# Mutating a nanobody against a homeodomain-only protein-like target

The target is homeodomain-only protein-like from Palaeoptera, possibly a single domain of it: MSSSSGSIQSMSPPNMSPQRNVIQITAEQWDALEAQFAKVKNPHPTDLVLLAAEIGLDESDVQAWYTQRIAAWRRSQGLTPYSGRVD

The starting nanobody, numbered sequentially along its chain: QVQLQESGGGLVAAGGSLRLSCAASGNVSSDYSYGWYRQAPGKERELVASISSGGSTNYADSVKGRFTISRDNAKNTVYLAMASLKPEDTAVYYCAAGLSLDDPRTGRYFRVERYWGQGTQVTVSS

Modelled complex:
């Protein structure tokens, strides 16, 4: 009854349009990544390998997620658009 | 808790236009990204357009140039302007809210959808 008709769960994360490099991940995977990021901004590469294995994501996707997450964090440290961004 | 309510669906002739709206209410965060998905009978649900908290947009190739996603953060509302509609666009359209991380330089884009609307029917007659 409270489920959204399994519409979320019946759609596997990797069946999104691959031409946009869209990587759909589960809420549990995202929360695990955020929990690790809250503890460590620059994690050791071995820790990312272990996290990827634990949550069922490719190591390269976890690394890319962290790269993008750090960029987002840097933007949030700037108070104006683009002023705190590093590319 | 966030609730999403779609509106603006209906029946329209091929070549016509519609604008869908998705009103978000509850504990809405400015960090949310939004997506419009559609599901035609017998097909998988597909993402057709998304907009990040920073305003970056992405489109499925099948709708690029015809559909435009936009957001009004003051009203917590997301829009999908659909033009040059084709019978192939007939589907139930769903709004979703969640989080995303994207890097325009690489095109890599992570999404998680946390909330879904109930859907609105769009029917394009030939």
């Amino acid at each position: 009854m409270s489920s959204s008709s399994g519409s979320i769960q019946s759609m596997s994360p990797p069946n999104m349009s691959p031409q946009r490099n869209v990587i759909q991940i589960t809420a549990e995977q995202w929360d695990a990544l955020e929990a690790q990021f809250a503890k460590v901004k620059n994690p050791h590469p071995t820790d990312l390998v272990l996290l990827a294995a634990e949550i069922g994501l490719d190591e390269s996707d976890v690394q890319a997620w962290y790269t993008q997450r750090i960029a987002a964090w840097r933007r949030s440290q700037g108070l104006t658009p683009y002023s705190g961004r590093v590319d | 808790q966030v609730q999403l309510q779609e509106s603006g669906g209906g029946l329209v002739a091929a070549g016509g236009s519609l604008r869908l709206s998705c009103a978000a209410s509850g504990n809405v965060s400015s960090d949310y990204s939004y997506g419009w998905y559609r599901q035609a009978p017998g097909k998988e649900r597909e993402l057709v357009a998304s907009i990040s908290s920073g305003g970056s947009t992405n489109y499925a190739d099948s709708v690029k140039g015809r559909f435009t996603i936009s957001r009004d953060n003051a009203k917590n509302t997301v829009y999908l302007a659909m033009a040059s509609l084709k019978p192939e666009d007939t589907a139930v359209y769903y709004c979703a809210a969640g989080l995303s991380l994207d890097d325009p330089r690489t095109g890599r884009y992570f999404r998680v959808e946390r909330y879904w609307g109930q859907g609105t029917q769009v029917t394009v007659s030939s």

All structures here are computed, as is every verdict on whether a mutation helps, harms or preserves binding; nothing is measured.

## Asp102Asn/Phe110Asn/Glu113Thr

What happens when three CDR3 residues become small, neutral and polar? The predicted effect is strongly negative, and no reliable complex emerges. In the starting design, our first template, Phe110 rests against the target's Ile23, Asp61, Ala64 and Trp65, while Asp102 and Glu113 only graze the target's Gln68 and Gln24, respectively. Asparagine seems a poor match for the largely nonpolar site around Phe110, but the mutations cannot be judged separately.

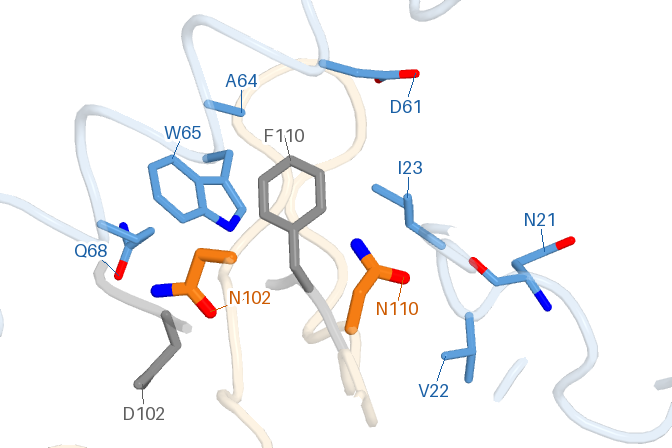
Phe110Asn and Asp102Asn near the target's Ile23, Asp61, Trp65 and Gln68, with old side chains gray, new ones orange and target residues blue. These views use one predicted model apiece and draw its polar contacts as dashes; the discussion ignores those that don't recur across predictions.

## Leu101Lys

How does a positive charge fare at CDR3 position 101? The mutant ranks worse, and its placement on the target is uncertain. Leu101 nestles among the target's Trp30, Trp65, Gln68 and Arg69. Lysine would bring a charge against the tryptophans and close to an arginine, which may explain the loss.

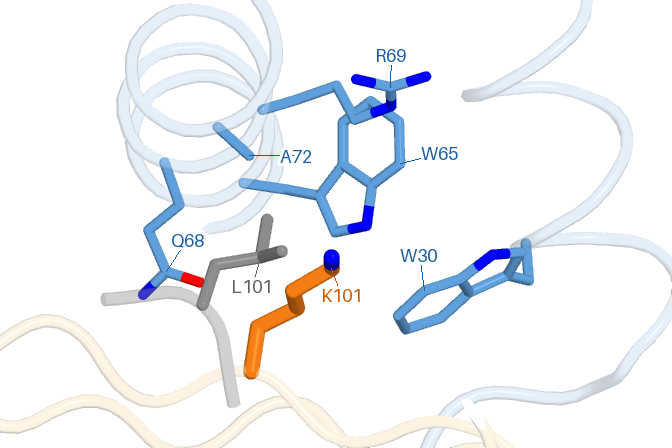
Leu101Lys with the target's Trp30, Trp65, Gln68 and Arg69.

## Leu101Phe

And an aromatic ring at the same position? It is predicted to be highly deleterious, again without a trustworthy pose. Phenylalanine is hydrophobic like leucine, but larger and flatter. The site by the target's Trp30 and Trp65 appears to select for shape as well as nonpolar character, so Leu101 stays.

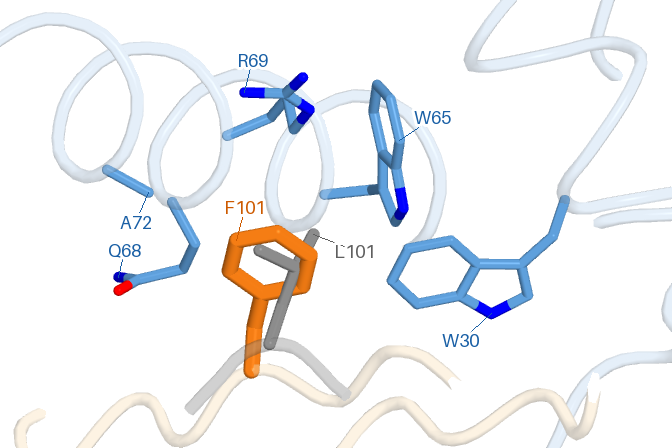
Leu101Phe with the target's Trp30, Trp65, Gln68 and Arg69.

## Phe110Leu

What does trading the ring at 110 for leucine do? The predicted effect is negative, and the complex cannot be modelled with confidence. Leucine may fit less well than phenylalanine between the target's Ile23 on a strand and Ala64 and Trp65 on a helix, though there are no dependable new contacts to confirm this.

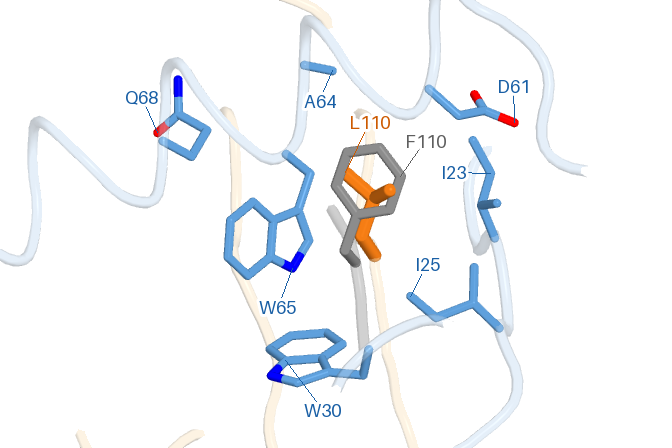
Phe110Leu with the target's Ile23, Asp61, Ala64 and Trp65.

## Phe110Ile

What about leucine's isomer? Phe110Ile is predicted to be neutral. In a shifted pose, isoleucine keeps contact with the target's Ile23, Ala64 and Trp65, gives up Asp61 and reaches Ile25. A ring is therefore not essential in the models. Isoleucine branches nearer the backbone than leucine, and that shape may suit the site better. The template retains Phe110.

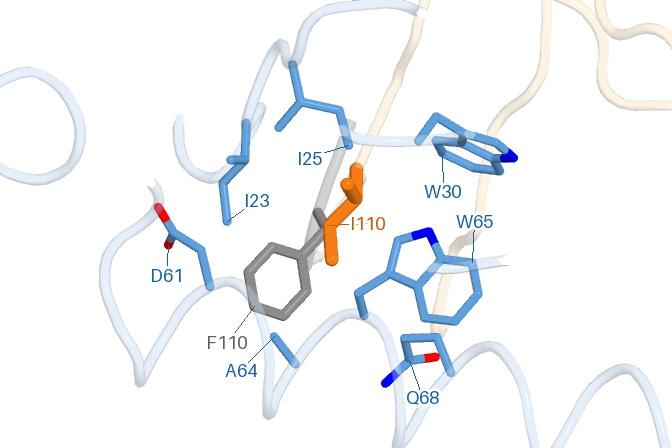
Phe110Ile with the target's Ile23, Ile25, Ala64 and Trp65.

## Pro104Ala

What follows from replacing a proline in CDR3 with alanine? The mutant ranks better and becomes the template. Neither residue touches the target consistently, but the pose shifts. The backbone of the binder's Asp103 gains a hydrogen bond to the target's Gln68, and the binder's Thr106 both hydrogen-bonds to that glutamine and leans on it. Proline restricts the backbone, so its removal may let the loop settle more favorably.

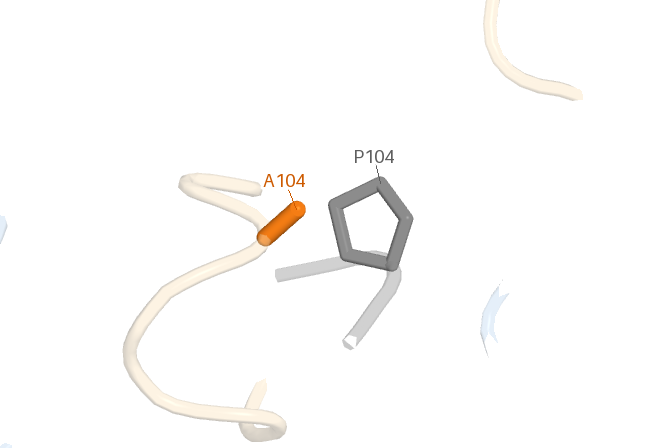
Pro104Ala, with the old binder laid onto the new pose and no target residue near enough to draw.

## Tyr109Leu

How does leucine compare with tyrosine at CDR3 position 109? It is predicted to be beneficial and joins Ala104 in the template. Both residues pair their backbone with the target's Asn21 and Ile23, as neighboring strands do in a sheet. Tyrosine lies against the target's Arg20 and Val22, whereas leucine keeps only Val22, a natural aliphatic partner.

The pose moves again. The binder's Phe110 reaches the target's Ile25, Thr106 lets go of Gln68, and Asp103 swaps its backbone hydrogen bond to Gln68 for one from its side chain. The gain may come from this reseating as much as from leucine itself.

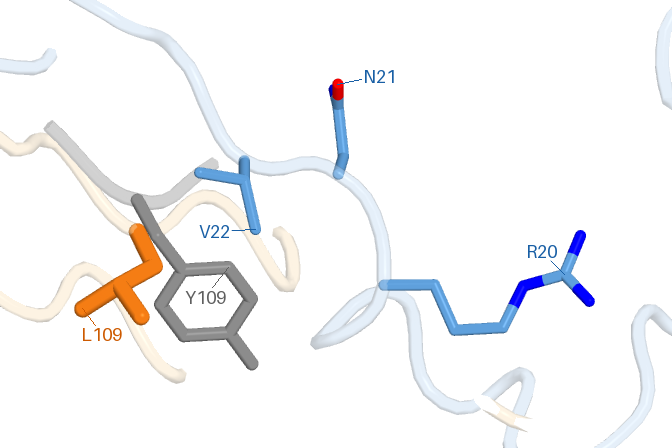
Tyr109Leu with the target's Arg20, Asn21 and Val22.

## Leu99Phe/Leu101Phe/Arg108Phe

What do three new phenylalanines do to CDR3? The mutant ranks far worse, with no credible binding pose. In the template, both leucines touch the target's Trp30. Arg108 forms a salt bridge with the target's Asp61, hydrogen-bonds to the backbone of Ser60 and lies along Ser60 and Ala64. A phenyl ring cannot make those polar links. Still, Leu101Phe was highly deleterious alone in an earlier template and could account for the result.

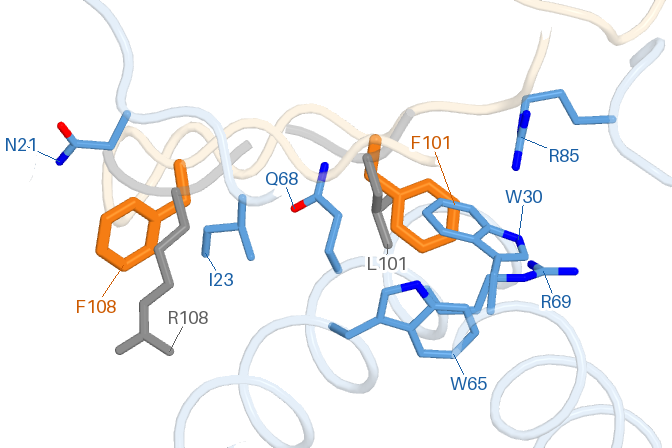
Leu101Phe and Arg108Phe with target residues including Ile23, Trp30, Trp65 and Arg69.

## Ser100Val/Phe110His/Glu113His

How do a valine and two histidines fare together? Their predicted effect is strongly negative, and the binder finds no reliable placement. Ser100 and Glu113 only brush the target, but Phe110 now sits among its Ile23, Ile25, Trp30, Asp61, Ala64 and Trp65. Histidine's smaller, polar ring may be ill suited there, although either of the other mutations could contribute.

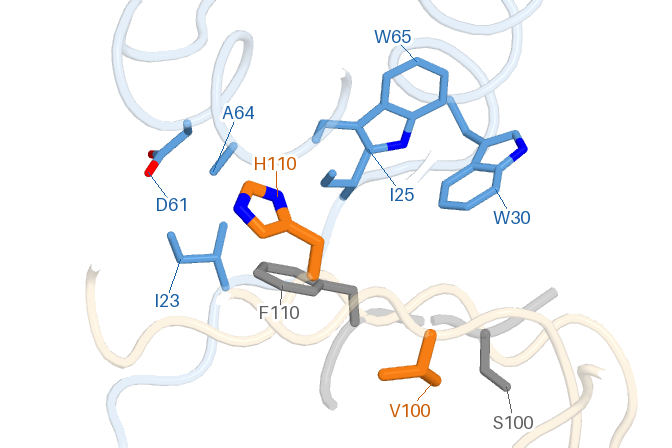
Phe110His and Ser100Val with the target's Ile23, Ile25, Trp30 and Trp65.

## Leu109Met

What does a more flexible side chain do at 109? Its predicted effect is neutral, and Leu109 stays. The backbone bonds to the target's Asn21 and Ile23 persist, but the Val22 contact goes. As the pose shifts, the binder's Phe110 leaves the target's Ile25 and Trp30, Arg108 loses its hydrogen bond to Ser60, and framework Glu44 meets the target's Met16. Position 109 seems to tolerate different side chains while its backbone remains paired.

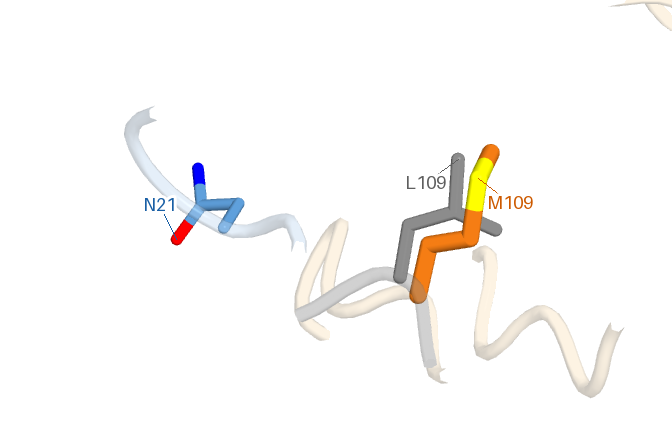
Leu109Met beside the target's Asn21, with the old binder laid onto the new pose.

## Thr106Pro

What happens with proline at CDR3 position 106? The mutation is predicted to be deleterious. Neither threonine nor proline here holds a lasting contact with the target. Elsewhere, the binder's Asp103 loses its hydrogen bond to the target's Gln68, and Phe110 parts from Ile25 and Trp30. Proline may constrain the loop unfavorably, though similar Phe110 losses came without penalty in Leu109Met.

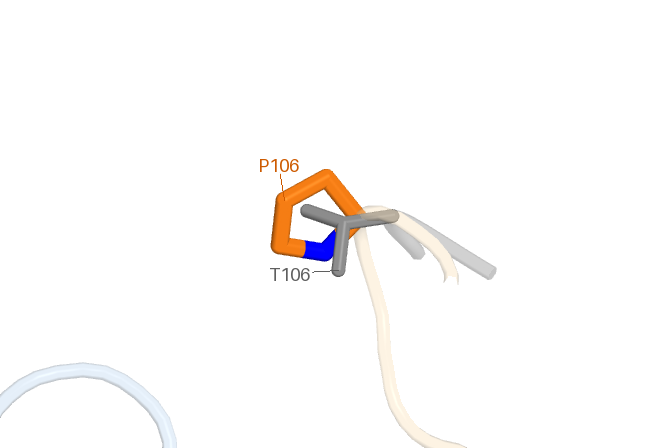
Thr106Pro, with no target residue near enough to draw.

## Ser100Gly

What if CDR3 position 100 has no side chain at all? The mutant ranks worse. Serine and glycine both just skim the target's Trp30, so the contacts do not explain it. Glycine's flexibility might unsettle the binder's flanking Leu99 and Leu101, which both rest on that tryptophan.

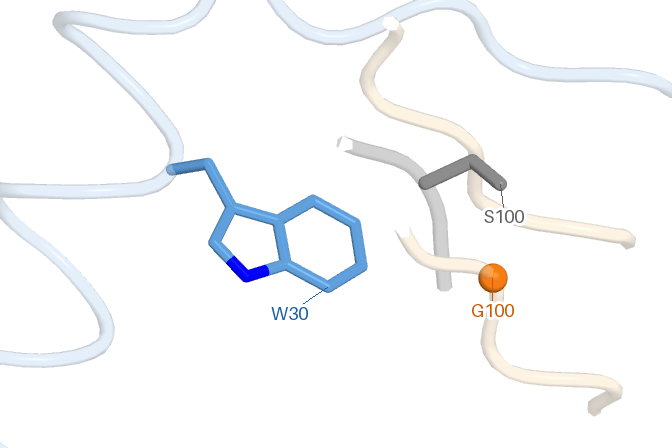
Ser100Gly beside the target's Trp30.

## Glu113Leu

How does swapping an acid for a hydrophobic residue play out at CDR3 position 113? The predicted effect is negative and large. Both side chains make only glancing contact with the target's Gln24, which leaves the drop unexplained. Glutamate may support the loop's shape or its charge balance. The earlier triple mutants that replaced Glu113 may also have suffered for it.

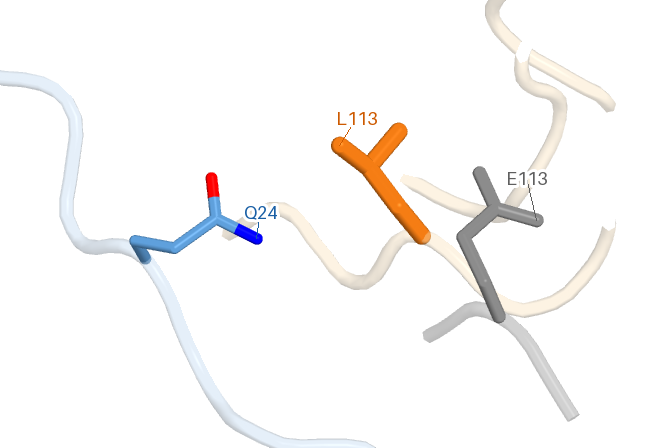
Glu113Leu beside the target's Gln24.

## Arg111Ser

What comes of shortening CDR3 residue 111 to serine? It is predicted to be deleterious. The backbone hydrogen bonds to the target's Ile23 and Ile25 survive, but serine does not reach the target's Val22 as arginine does. This suggests that arginine contributes by covering a nonpolar neighbor, something backbone pairing cannot replace.

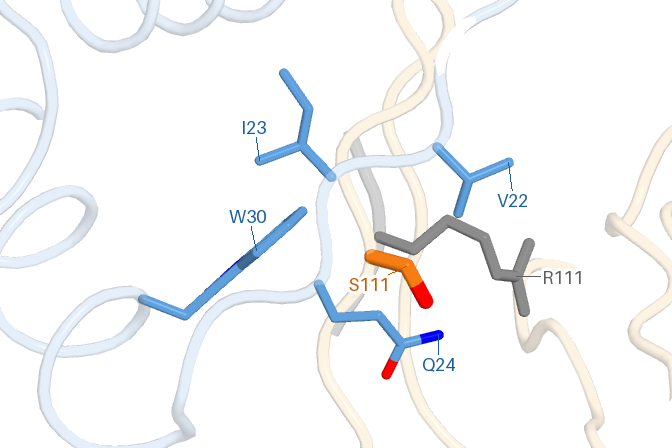
Arg111Ser with the target's Val22, Ile23 and Gln24.

## Arg114Asn

And asparagine for the arginine at CDR3 position 114? This mutant ranks far worse and yields no dependable pose. Arg114 forms a salt bridge with Asp31 on a target helix. Asparagine is shorter and uncharged, so the likeliest cause is the loss of that ion pair.

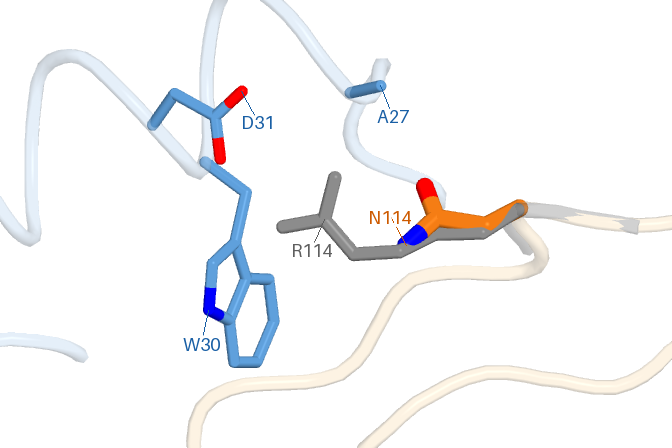
Arg114Asn near the target's Ala27, Trp30 and Asp31, with the mutant laid onto the template's pose.

## Ser56Tyr/Arg111Leu/Val112Ala

What does one CDR2 mutation do alongside two in CDR3? The combination is predicted to be beneficial, and all three enter the template. Position 56 has no stable target contact before or after. Leu111 preserves arginine's backbone bonds and its contact with the target's Val22, now with a wholly nonpolar side chain. Ala112 keeps valine's contact with the target's Trp30 but loses Ala27.

Elsewhere, the binder's Asn58 and Leu109 meet the target's Arg20, and Phe110 trades Ile25 for Gln68. The hydrogen bonds from the binder's Asp103 to Gln68 and from Arg108 to Ser60 disappear. No mutant isolates any of the three mutations, so the credit belongs to the set.

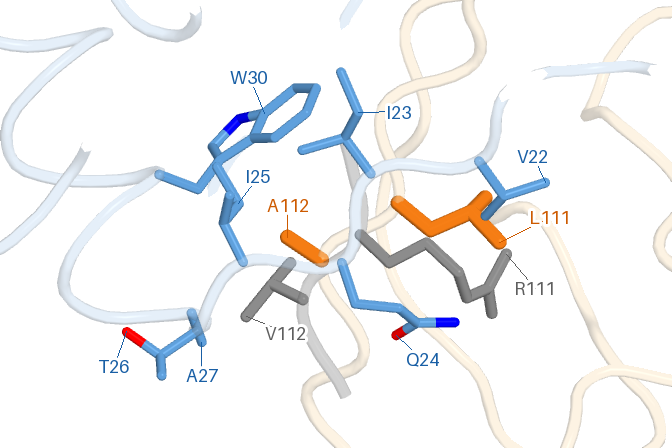
Arg111Leu and Val112Ala with the target's Val22, Ile23, Ile25, Ala27 and Trp30.

## Leu101Glu/Phe110Tyr/Arg114Tyr

What is the effect of a glutamate and two tyrosines? The mutant ranks far worse, even though it makes new hydrogen bonds. In a shifted pose, Glu101 keeps leucine's neighbors. Tyr110 hydrogen-bonds to the target's Asp61 and touches Ile25 and Trp30, but leaves Trp65 and Gln68. Tyr114 lies against the target's Ala27, Trp30 and Asp31, replacing the salt bridge with hydrogen bonds to Asp31 and the Ala27 backbone.

The binder's Asp103 regains its bond to Gln68, while Tyr37, Asn58 and Arg108 lose packing contacts. Placing a carboxylate among tryptophans and giving up an ion pair plausibly outweigh the gains, but the individual costs are unknown.

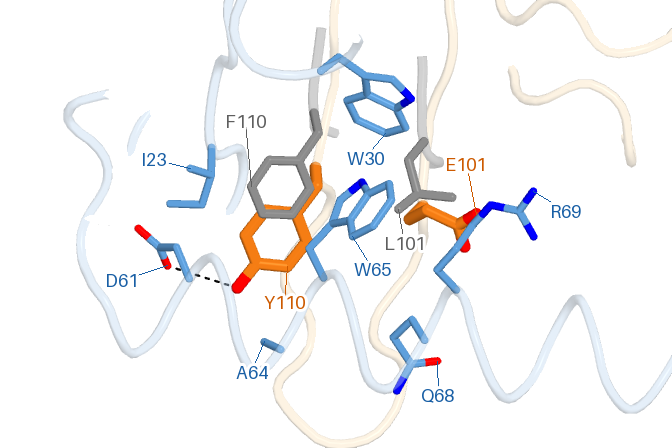
Phe110Tyr and Leu101Glu with the target's Ile23, Trp30, Asp61, Trp65 and Arg69.

## Leu111Lys

How does lysine compare with the leucine now at 111? The predicted effect is negative. Like serine, it keeps the backbone bonds and loses the target's Val22. The pose shifts, bringing the framework against the target's Met16 and Ser17. Meanwhile the binder's Asn58 contact and Asp102 salt bridge with the target's Arg20 are lost, along with the Gly107 backbone bond to Asn21. Since arginine was accommodated here, covering Val22 seems to matter more than charge alone.

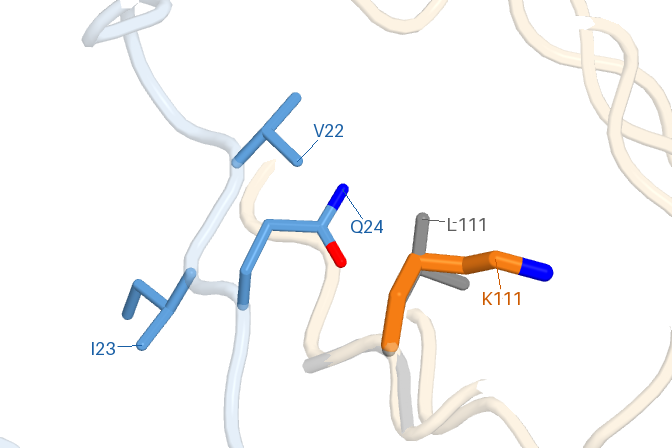
Leu111Lys with the target's Val22, Ile23 and Gln24, with the old binder laid onto the new pose.

## Gly107Arg

What does a long, charged side chain do in place of a CDR3 glycine? It is predicted to be neutral, so Gly107 stays. Arginine keeps the backbone hydrogen bond to the target's Asn21 and adds a contact with Pro18 in a target loop. There appears to be room here, but filling it brings no computed advantage.

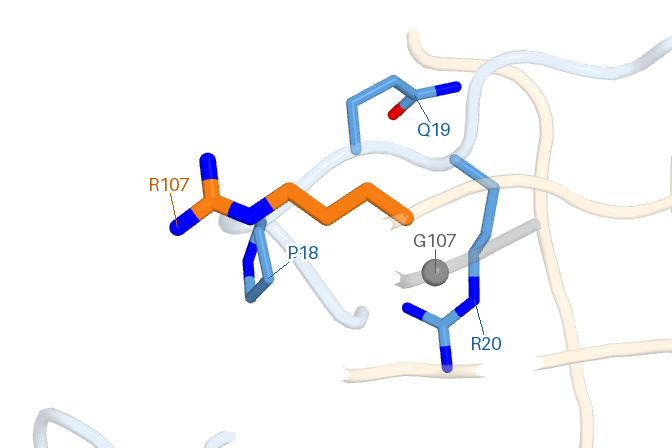
Gly107Arg with the target's Pro18, Gln19 and Arg20.

## What does this target want from a binder?

The best design carries Ser56Tyr/Pro104Ala/Tyr109Leu/Arg111Leu/Val112Ala. It ranks far better than the starting nanobody, and its interface is predicted with confidence.

Its sequence is: QVQLQESGGGLVAAGGSLRLSCAASGNVSSDYSYGWYRQAPGKERELVASISSGGYTNYADSVKGRFTISRDNAKNTVYLAMASLKPEDTAVYYCAAGLSLDDARTGRLFLAERYWGQGTQVTVSS

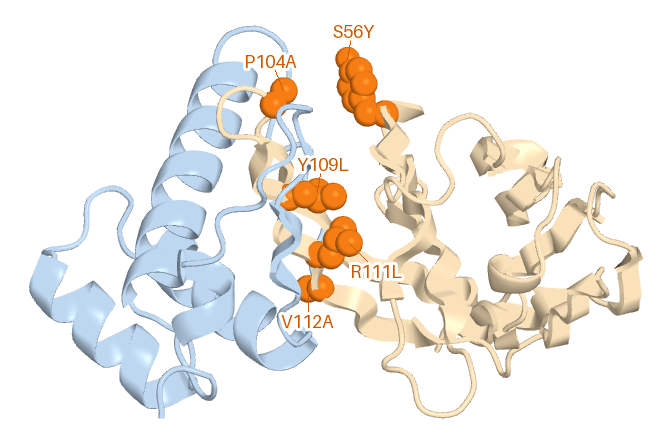
The whole final complex, with the target pale blue, the binder pale orange and side chains that differ from the start as orange spheres.

The predictions favor a CDR3 that pairs with the target's strand, using the backbones of binder residues 107, 109 and 111 to bond to Asn21, Ile23 and Ile25. Side chains should cover the target's Val22, especially from 111. Leucine serves at both 109 and 111, and the framework adds Leu47 against Val22 and Tyr37 hydrogen-bonded to Gln24.

Against the target's helices, the models favor hydrophobic residues of particular shapes: leucine at 101 between Trp30 and Trp65, and phenylalanine at 110, where isoleucine ranked comparably in the starting design. The binder's Leu99 and Ala112 also cover Trp30. Among charged partners, the binder's Arg114 with the target's Asp31 has the strongest support, and the final model also pairs the binder's Asp102 with the target's Arg20.

Residues with little contact matter too, with the predictions preferring Ser100, Ala104, Thr106 and Glu113 to the alternatives tried. They argue against lysine or phenylalanine at 101, leucine at 110, serine or lysine at 111, and asparagine at 114. They also disfavor proline at 104 or 106, glycine at 100 and leucine at 113. Polar residues at 110 are suspect, though they were tried only alongside other mutations.